User: The target is antibiotic biosynthesis monooxygenase from Hymenobacter.

Target sequence: MKEDPRICLTVHYWAQSGRSAEVIAFLRMVALGNAQEPGMLDFQVYQAECDPHRILVYEVFVDQAGLDAHRASDHYDTYVRGGVFPLLRERTVEAYRPAFYQP

Starting minibinder sequence: DEFFRRFESKEEIREMLSALKIVFRLLMKRLYRAEASDDGNDPRYPVIRRRLRSLAESLRYLRRHYGHIYIPDSELEEFEAEIDEVLRQYFRR

Backbone model:
Amino acid sequence: MKEDPRICLTVHYWAQSGRSAEVIAFLRMVALGNAQEPGMLDFQVYQAECDPHRILVYEVFVDQAGLDAHRASDHYDTYVRGGVFPLLRERTVEAYRPAFYQP
Amino acid sequence: DEFFRRFESKEEIREMLSALKIVFRLLMKRLYRAEASDDGNDPRYPVIRRRLRSLAESLRYLRRHYGHIYIPDSELEEFEAEIDEVLRQYFRR
Repeated sequence: MKEDPRICLTVHYWAQSGRSAEVIAFLRMVALGNAQEPGMLDFQVYQAECDPHRILVYEVFVDQAGLDAHRASDHYDTYVRGGVFPLLRERTVEAYRPAFYQP
Repeated sequence: DEFFRRFESKEEIREMLSALKIVFRLLMKRLYRAEASDDGNDPRYPVIRRRLRSLAESLRYLRRHYGHIYIPDSELEEFEAEIDEVLRQYFRR
């Protein structure tokens, strides 16, 4: 049986005080750029109810090549590396394999 | 699906413009530091040029799709002209 090649990421951003709206705005710019990526299957951004400085990004890529292309893209370099990262206290990334999908 | 391309709120568009301006200010700061090194081959130059071009493309996208709705065209045109002038001055654009 073939394994599902999809890669799921959770990305946790802790924005510096007062900078969460700007972090989210940069992530909107990333989302606009994602339209050029056939390997990007899902990109969702959430803000924590208990702390507006905590931001969760959920991403699904068709495979490793899709993830690699995302990280090599101009919009990632400009808006994630050049925009989001300077505004953060902390960031973490965790990767997951699909366990199952509800059809 | 239609949700991926649904039109954005006025506040979201304005925050995207604010974010573009922040990136521009950070890039100019780095550009001045690279210029101060007095090294025409400073490795920061290719990164700065690439990001300035990407910023200009994002701004053109915003103007095309949202400018007439949420942001005065003159504000977007002035910002785009500023980015293009930096590209011309430092990178022969």

Advisor: All structures and outcomes here are computed predictions, not measurements, and real binding may differ.

User: Should the Val23 to His variant of the binder be expected to bind worse than the starting design?

Advisor: Yes, it is predicted to bind far worse. Val23, on the binder's second helix, rests against the target's Phe26 and Tyr79. With histidine, the binder has no reliable placement, possibly because a polar ring suits this hydrophobic patch poorly. The starting design remains the current lead.

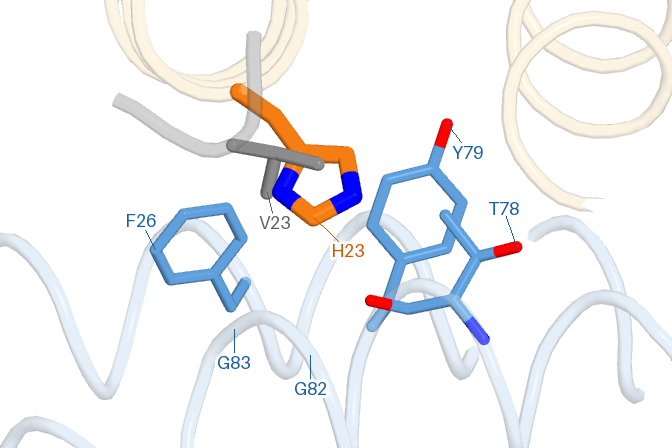
Binder Val23 to His near target Phe26 and Tyr79, with the old side chain gray, the new one orange and target residues blue. Here and below, any dashes link polar atoms that lie close in one sampled model; the discussion ignores those that don't recur across predictions.

User: Glu12 to Arg with Arg50 to Glu: keep or toss?

Advisor: Toss; predicted binding worsens sharply. The binder's Glu12, on helix 2, forms a salt bridge with target Arg28, and its Arg50, on helix 3, forms one with target Asp77. Reversing both charges leaves no convincing complex. Repulsion is plausible at either site, but this design cannot separate them.

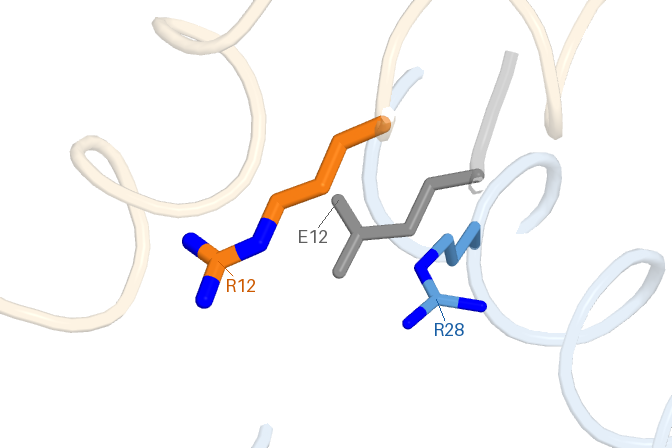
Binder Glu12 to Arg beside target Arg28.

User: What happens to modelled affinity when Phe4 to Tyr and Ser54 to Glu are introduced into the binder?

Advisor: Modelled affinity falls steeply. Phe4, on helix 1, has no consistent target contact, while Ser54, on helix 3, touches and hydrogen-bonds to target Thr78. The variant's placement is uncertain. Glutamate may be too long or too negative near the target's aspartates, although neither substitution is isolated.

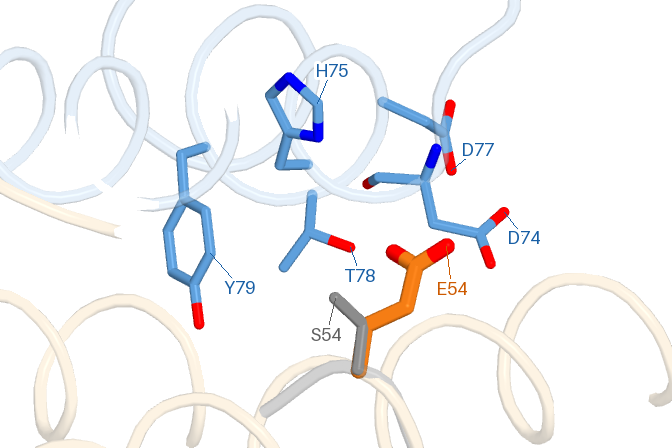
Binder Ser54 to Glu, overlaid on the earlier design's pose, near target Asp74, Asp77 and Thr78.

User: What is your best estimate of whether Arg50 to Lys strengthens, weakens or preserves binding?

Advisor: Preserves it, by this prediction. The salt bridge from binder position 50 moves from target Asp77 to Asp74, and binder Phe3 gains a contact with target Ala35. Either positive side chain seems able to find an acidic partner here. The current lead keeps arginine.

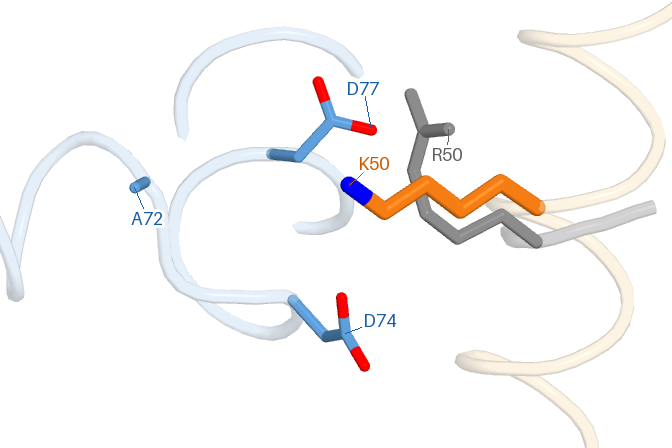
Binder Arg50 to Lys with target Ala72, Asp74 and Asp77.

User: Would the binder be expected to bind better or worse after Glu12 to Lys?

Advisor: Worse, according to the prediction. Glutamate pairs with target Arg28, whereas the lysine design finds no dependable position on the target. Placing one positive charge beside another is the likely cause, and Glu12 stays.

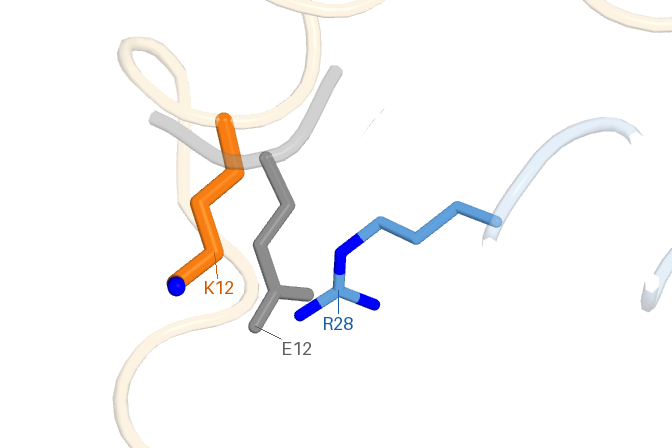
Binder Glu12 to Lys beside target Arg28.

User: Should the Ser54 to Thr variant bind worse than the current lead in the model?

Advisor: No, it is predicted to bind better. Threonine retains serine's hydrogen bond and contact with target Thr78 and also meets target Asp74 and Tyr79. Its extra methyl group probably fills space while the hydroxyl keeps its role. This design becomes the current lead.

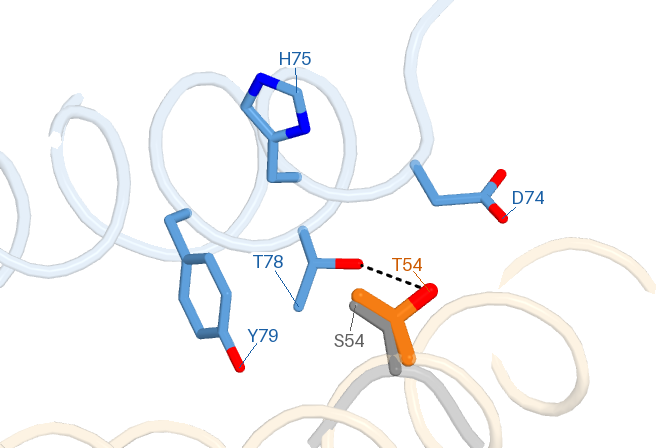
Binder Ser54 to Thr among target Asp74, His75, Thr78 and Tyr79.

User: Arg50 to Glu on its own: keep or toss?

Advisor: Toss; computed binding worsens greatly. In the current lead, Arg50 forms salt bridges with target Asp74 and Asp77 and hydrogen-bonds to the target backbone at Ala72 and Ser73. Glutamate yields no trustworthy arrangement, which suggests that this acidic patch repels a negative charge.

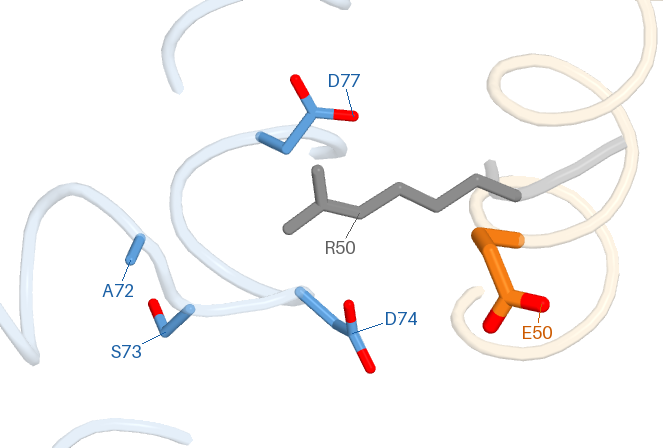
Binder Arg50 to Glu with target Ala72, Ser73, Asp74 and Asp77.

User: What happens to predicted affinity when Arg6 to Tyr is introduced?

Advisor: Predicted affinity holds steady. Arg6, on the binder's first helix, makes no lasting target contact, and tyrosine only grazes target Arg28. The position seems too peripheral to matter much, and the substitution is not carried forward.

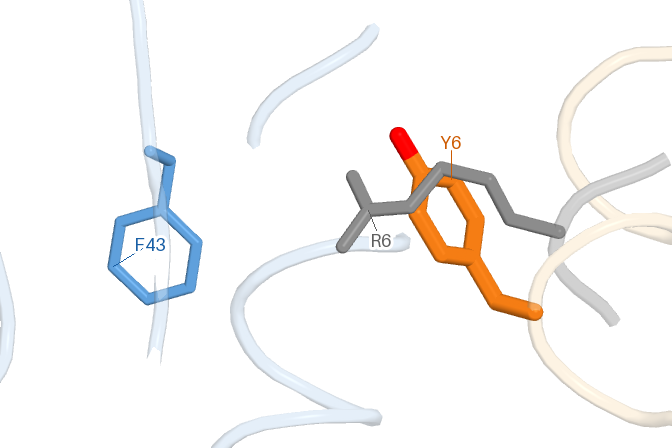
Binder Arg6 to Tyr, drawn with target Phe43.

User: By your estimate, does Glu12 to Asp strengthen, weaken or preserve binding?

Advisor: Preserves it, as modelled. In the current lead, Glu12 lies against target Arg28; aspartate keeps that contact and forms a salt bridge. Taken with the lysine result, this suggests that charge matters more than length here. The current lead is unchanged.

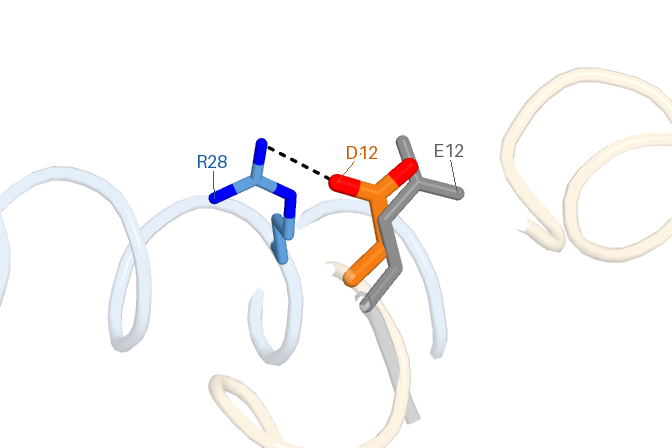
Binder Glu12 to Asp beside target Arg28.

User: Would predicted binding be better or worse after Met16 to Asn and Ser58 to Met?

Advisor: Far worse, the prediction says. Binder Met16, on helix 2, nestles against target Arg28, Met29 and Leu32, while binder Ser58, on helix 3, touches and hydrogen-bonds to target Tyr79. The variant cannot be placed with confidence. Asparagine may give up hydrophobic contact and methionine lacks serine's hydroxyl, so either or both could be responsible.

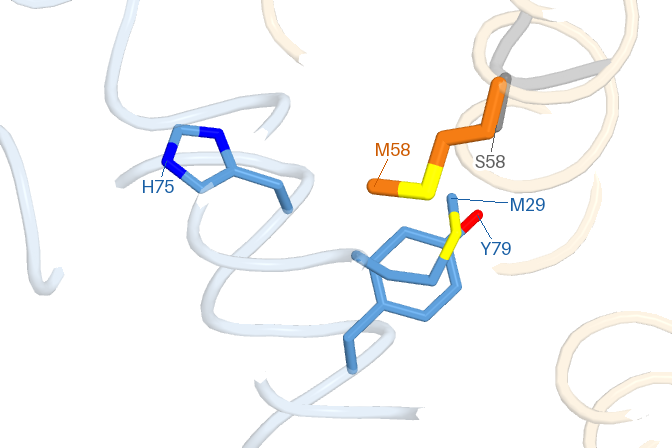
Binder Ser58 to Met, overlaid on the earlier design's pose, near target Met29, His75 and Tyr79.

User: Is the Leu20 to Asp variant expected to bind worse than the current lead?

Advisor: Yes, far worse in the model. Leu20, on the binder's second helix, sits against target Met29 and Tyr79, and with aspartate no well-defined complex emerges. Burying a charge among such side chains is costly, which probably explains the loss.

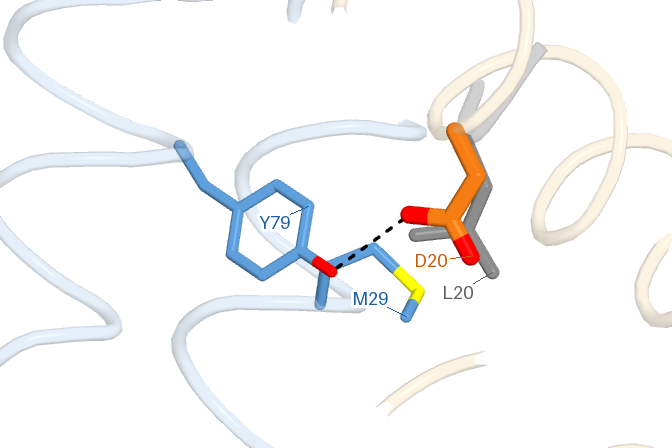
Binder Leu20 to Asp with target Met29 and Tyr79.

User: Glu8 to Phe with Glu15 to Gln: keep or toss?

Advisor: Keep; predicted binding improves. Glu8, in a binder loop, has no stable target contact, but phenylalanine lies against target Arg28 and Leu32. On binder helix 2, Glu15 loses its salt bridge to Arg28, and glutamine only brushes target Ala25 and Arg28. Binder Arg50 also loses its bridge to target Asp77. The new ring's contacts may outweigh these losses, but neither substitution can be credited alone. Both enter the current lead.

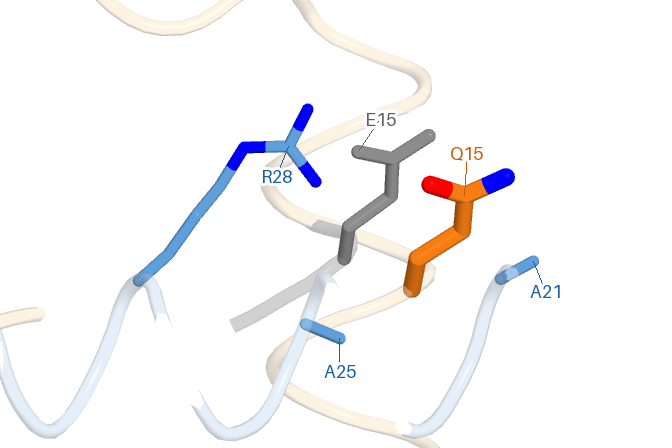
Binder Glu15 to Gln near target Ala21, Ala25 and Arg28.

User: What does Arg51 to Ser do to computed affinity?

Advisor: Computed affinity falls a long way. Arg51, on binder helix 3, contacts target Asp77 and Thr78, holding Asp77 through a salt bridge and a hydrogen bond to its backbone. Serine hardly reaches either residue. Binder Arg50 also loses its hydrogen bonds to target Ala72 and Ser73 and its contact with Asp77, so Arg51 may help position its neighbor.

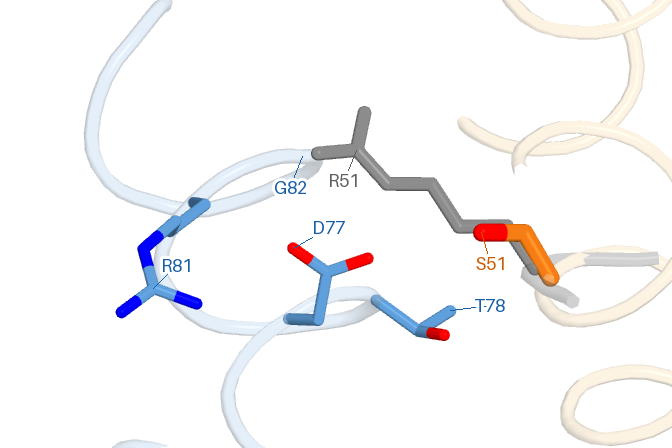
Binder Arg51 to Ser with target Asp77, Thr78 and Arg81.

User: Would you estimate that Leu55 to Gln strengthens, weakens or preserves binding?

Advisor: Weakens it, by this prediction. Leu55, on binder helix 3, only skims target Tyr79, and glutamine makes similarly faint contact with target Thr78 and Tyr79, which explains little. Binder Arg50 again loses its hold on target Ala72, Ser73 and Asp77, so the effect may be indirect. Leucine stays.

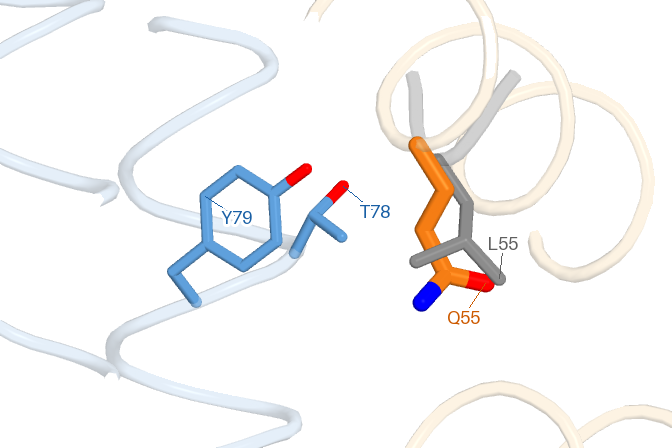
Binder Leu55 to Gln near target Thr78 and Tyr79.

User: Would the modelled binder bind better or worse after Val23 to Leu?

Advisor: Better, as predicted. In the current lead, valine contacts target Phe26, while leucine reaches target Tyr79 as well. A longer nonpolar side chain appears to span these rings without the polarity that histidine brings. Leu23 joins the current lead.

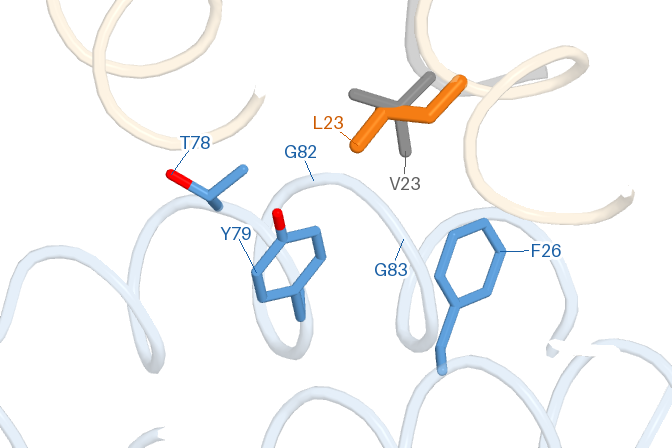
Binder Val23 to Leu with target Phe26, Thr78 and Tyr79.

User: Should we expect the Ser58 to Thr variant to bind worse than the current lead?

Advisor: No, it is predicted to bind about the same. Threonine keeps the hydrogen bond to target Tyr79 and adds packing against that residue and target Met29. Binder Thr54 and Leu55 gain interactions with Tyr79 too, but binder Leu62 loses contact with Met29. The changes may offset one another, and serine stays.

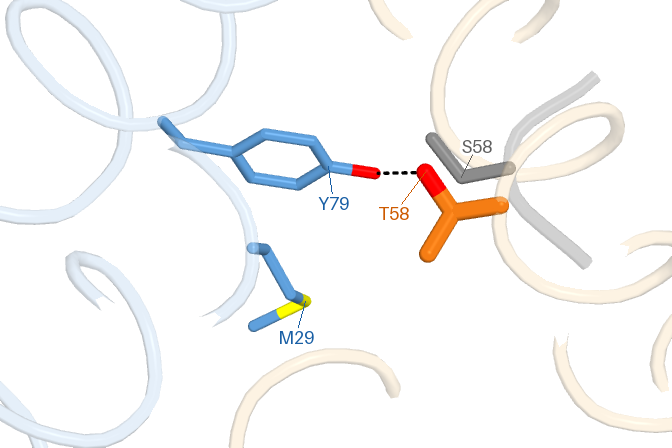
Binder Ser58 to Thr with target Met29 and Tyr79.

User: Arg51 to Met with Glu78 to Arg in the binder: keep or toss?

Advisor: Toss; modelled binding worsens. Methionine still meets target Thr78 but loses arginine's interactions with target Asp77. Binder Arg50 also loses its hydrogen bonds to the target backbone and its salt bridge to target Asp74. Binder position 78, on helix 4, has no persistent target contact before or after, so position 51 is the likelier cause, though it is not isolated.

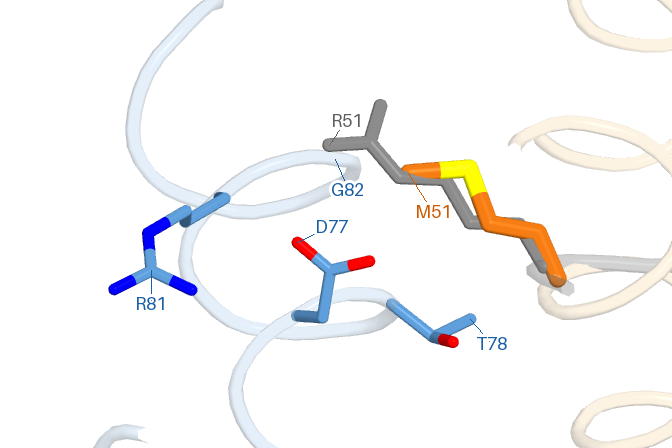
Binder Arg51 to Met near target Asp77, Thr78 and Arg81.

User: What happens to expected affinity when Thr54 to Arg is introduced?

Advisor: Expected affinity falls. Arginine keeps the contacts with target Asp74, Thr78 and Tyr79 and adds His75, but the hydrogen bond to Thr78 disappears. Binder Arg50 loses its bonds to target Ala72, Ser73 and Asp74, perhaps because the bulky newcomer crowds it. Threonine stays.

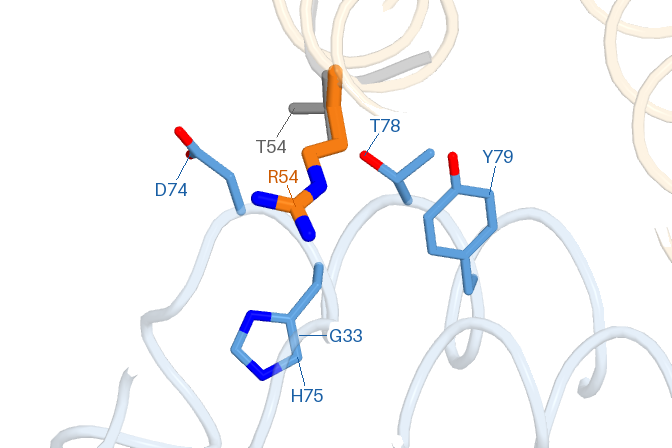
Binder Thr54 to Arg among target Asp74, His75, Thr78 and Tyr79.

User: Which design comes out best overall?

Advisor: The one combining Glu8 to Phe, Glu15 to Gln, Val23 to Leu and Ser54 to Thr. It is predicted to bind far better than the starting design, with a confidently modelled interface.

Final sequence: DEFFRRFFSKEEIRQMLSALKILFRLLMKRLYRAEASDDGNDPRYPVIRRRLRTLAESLRYLRRHYGHIYIPDSELEEFEAEIDEVLRQYFRR

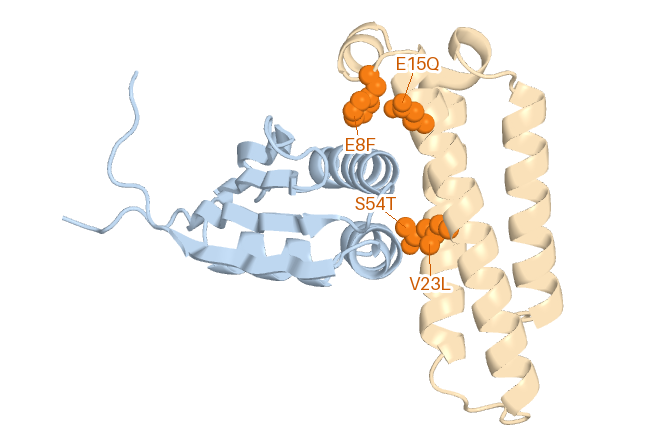
The whole final complex, with the target pale blue, the binder pale orange and side chains that differ from the start as orange spheres.

User: What does this target want from a binder?

Advisor: The predictions favor nonpolar side chains over the target's Phe26, Met29, Leu32 and Tyr79. The binder supplies Met16, Ala19, Leu20 and Leu23 from helix 2, supported by Tyr61 and Leu62. Its Phe8 extends that cover, though the gain is seen only together with Gln15.

They also favor complementary charges: glutamate or aspartate at binder position 12 facing target Arg28, and arginines at binder positions 50 and 51 facing target Asp74 and Asp77, with lysine tolerated at 50 in the starting design. Small hydroxyl side chains suit target Thr78 and Tyr79, with threonine preferred at binder position 54 and either serine or threonine at 58.

In the binder, the predictions argue against reversing the charge at 12 or 50, putting aspartate at 20, histidine at 23 or glutamine at 55, shortening Arg51 to serine, and placing a long, charged side chain at 54.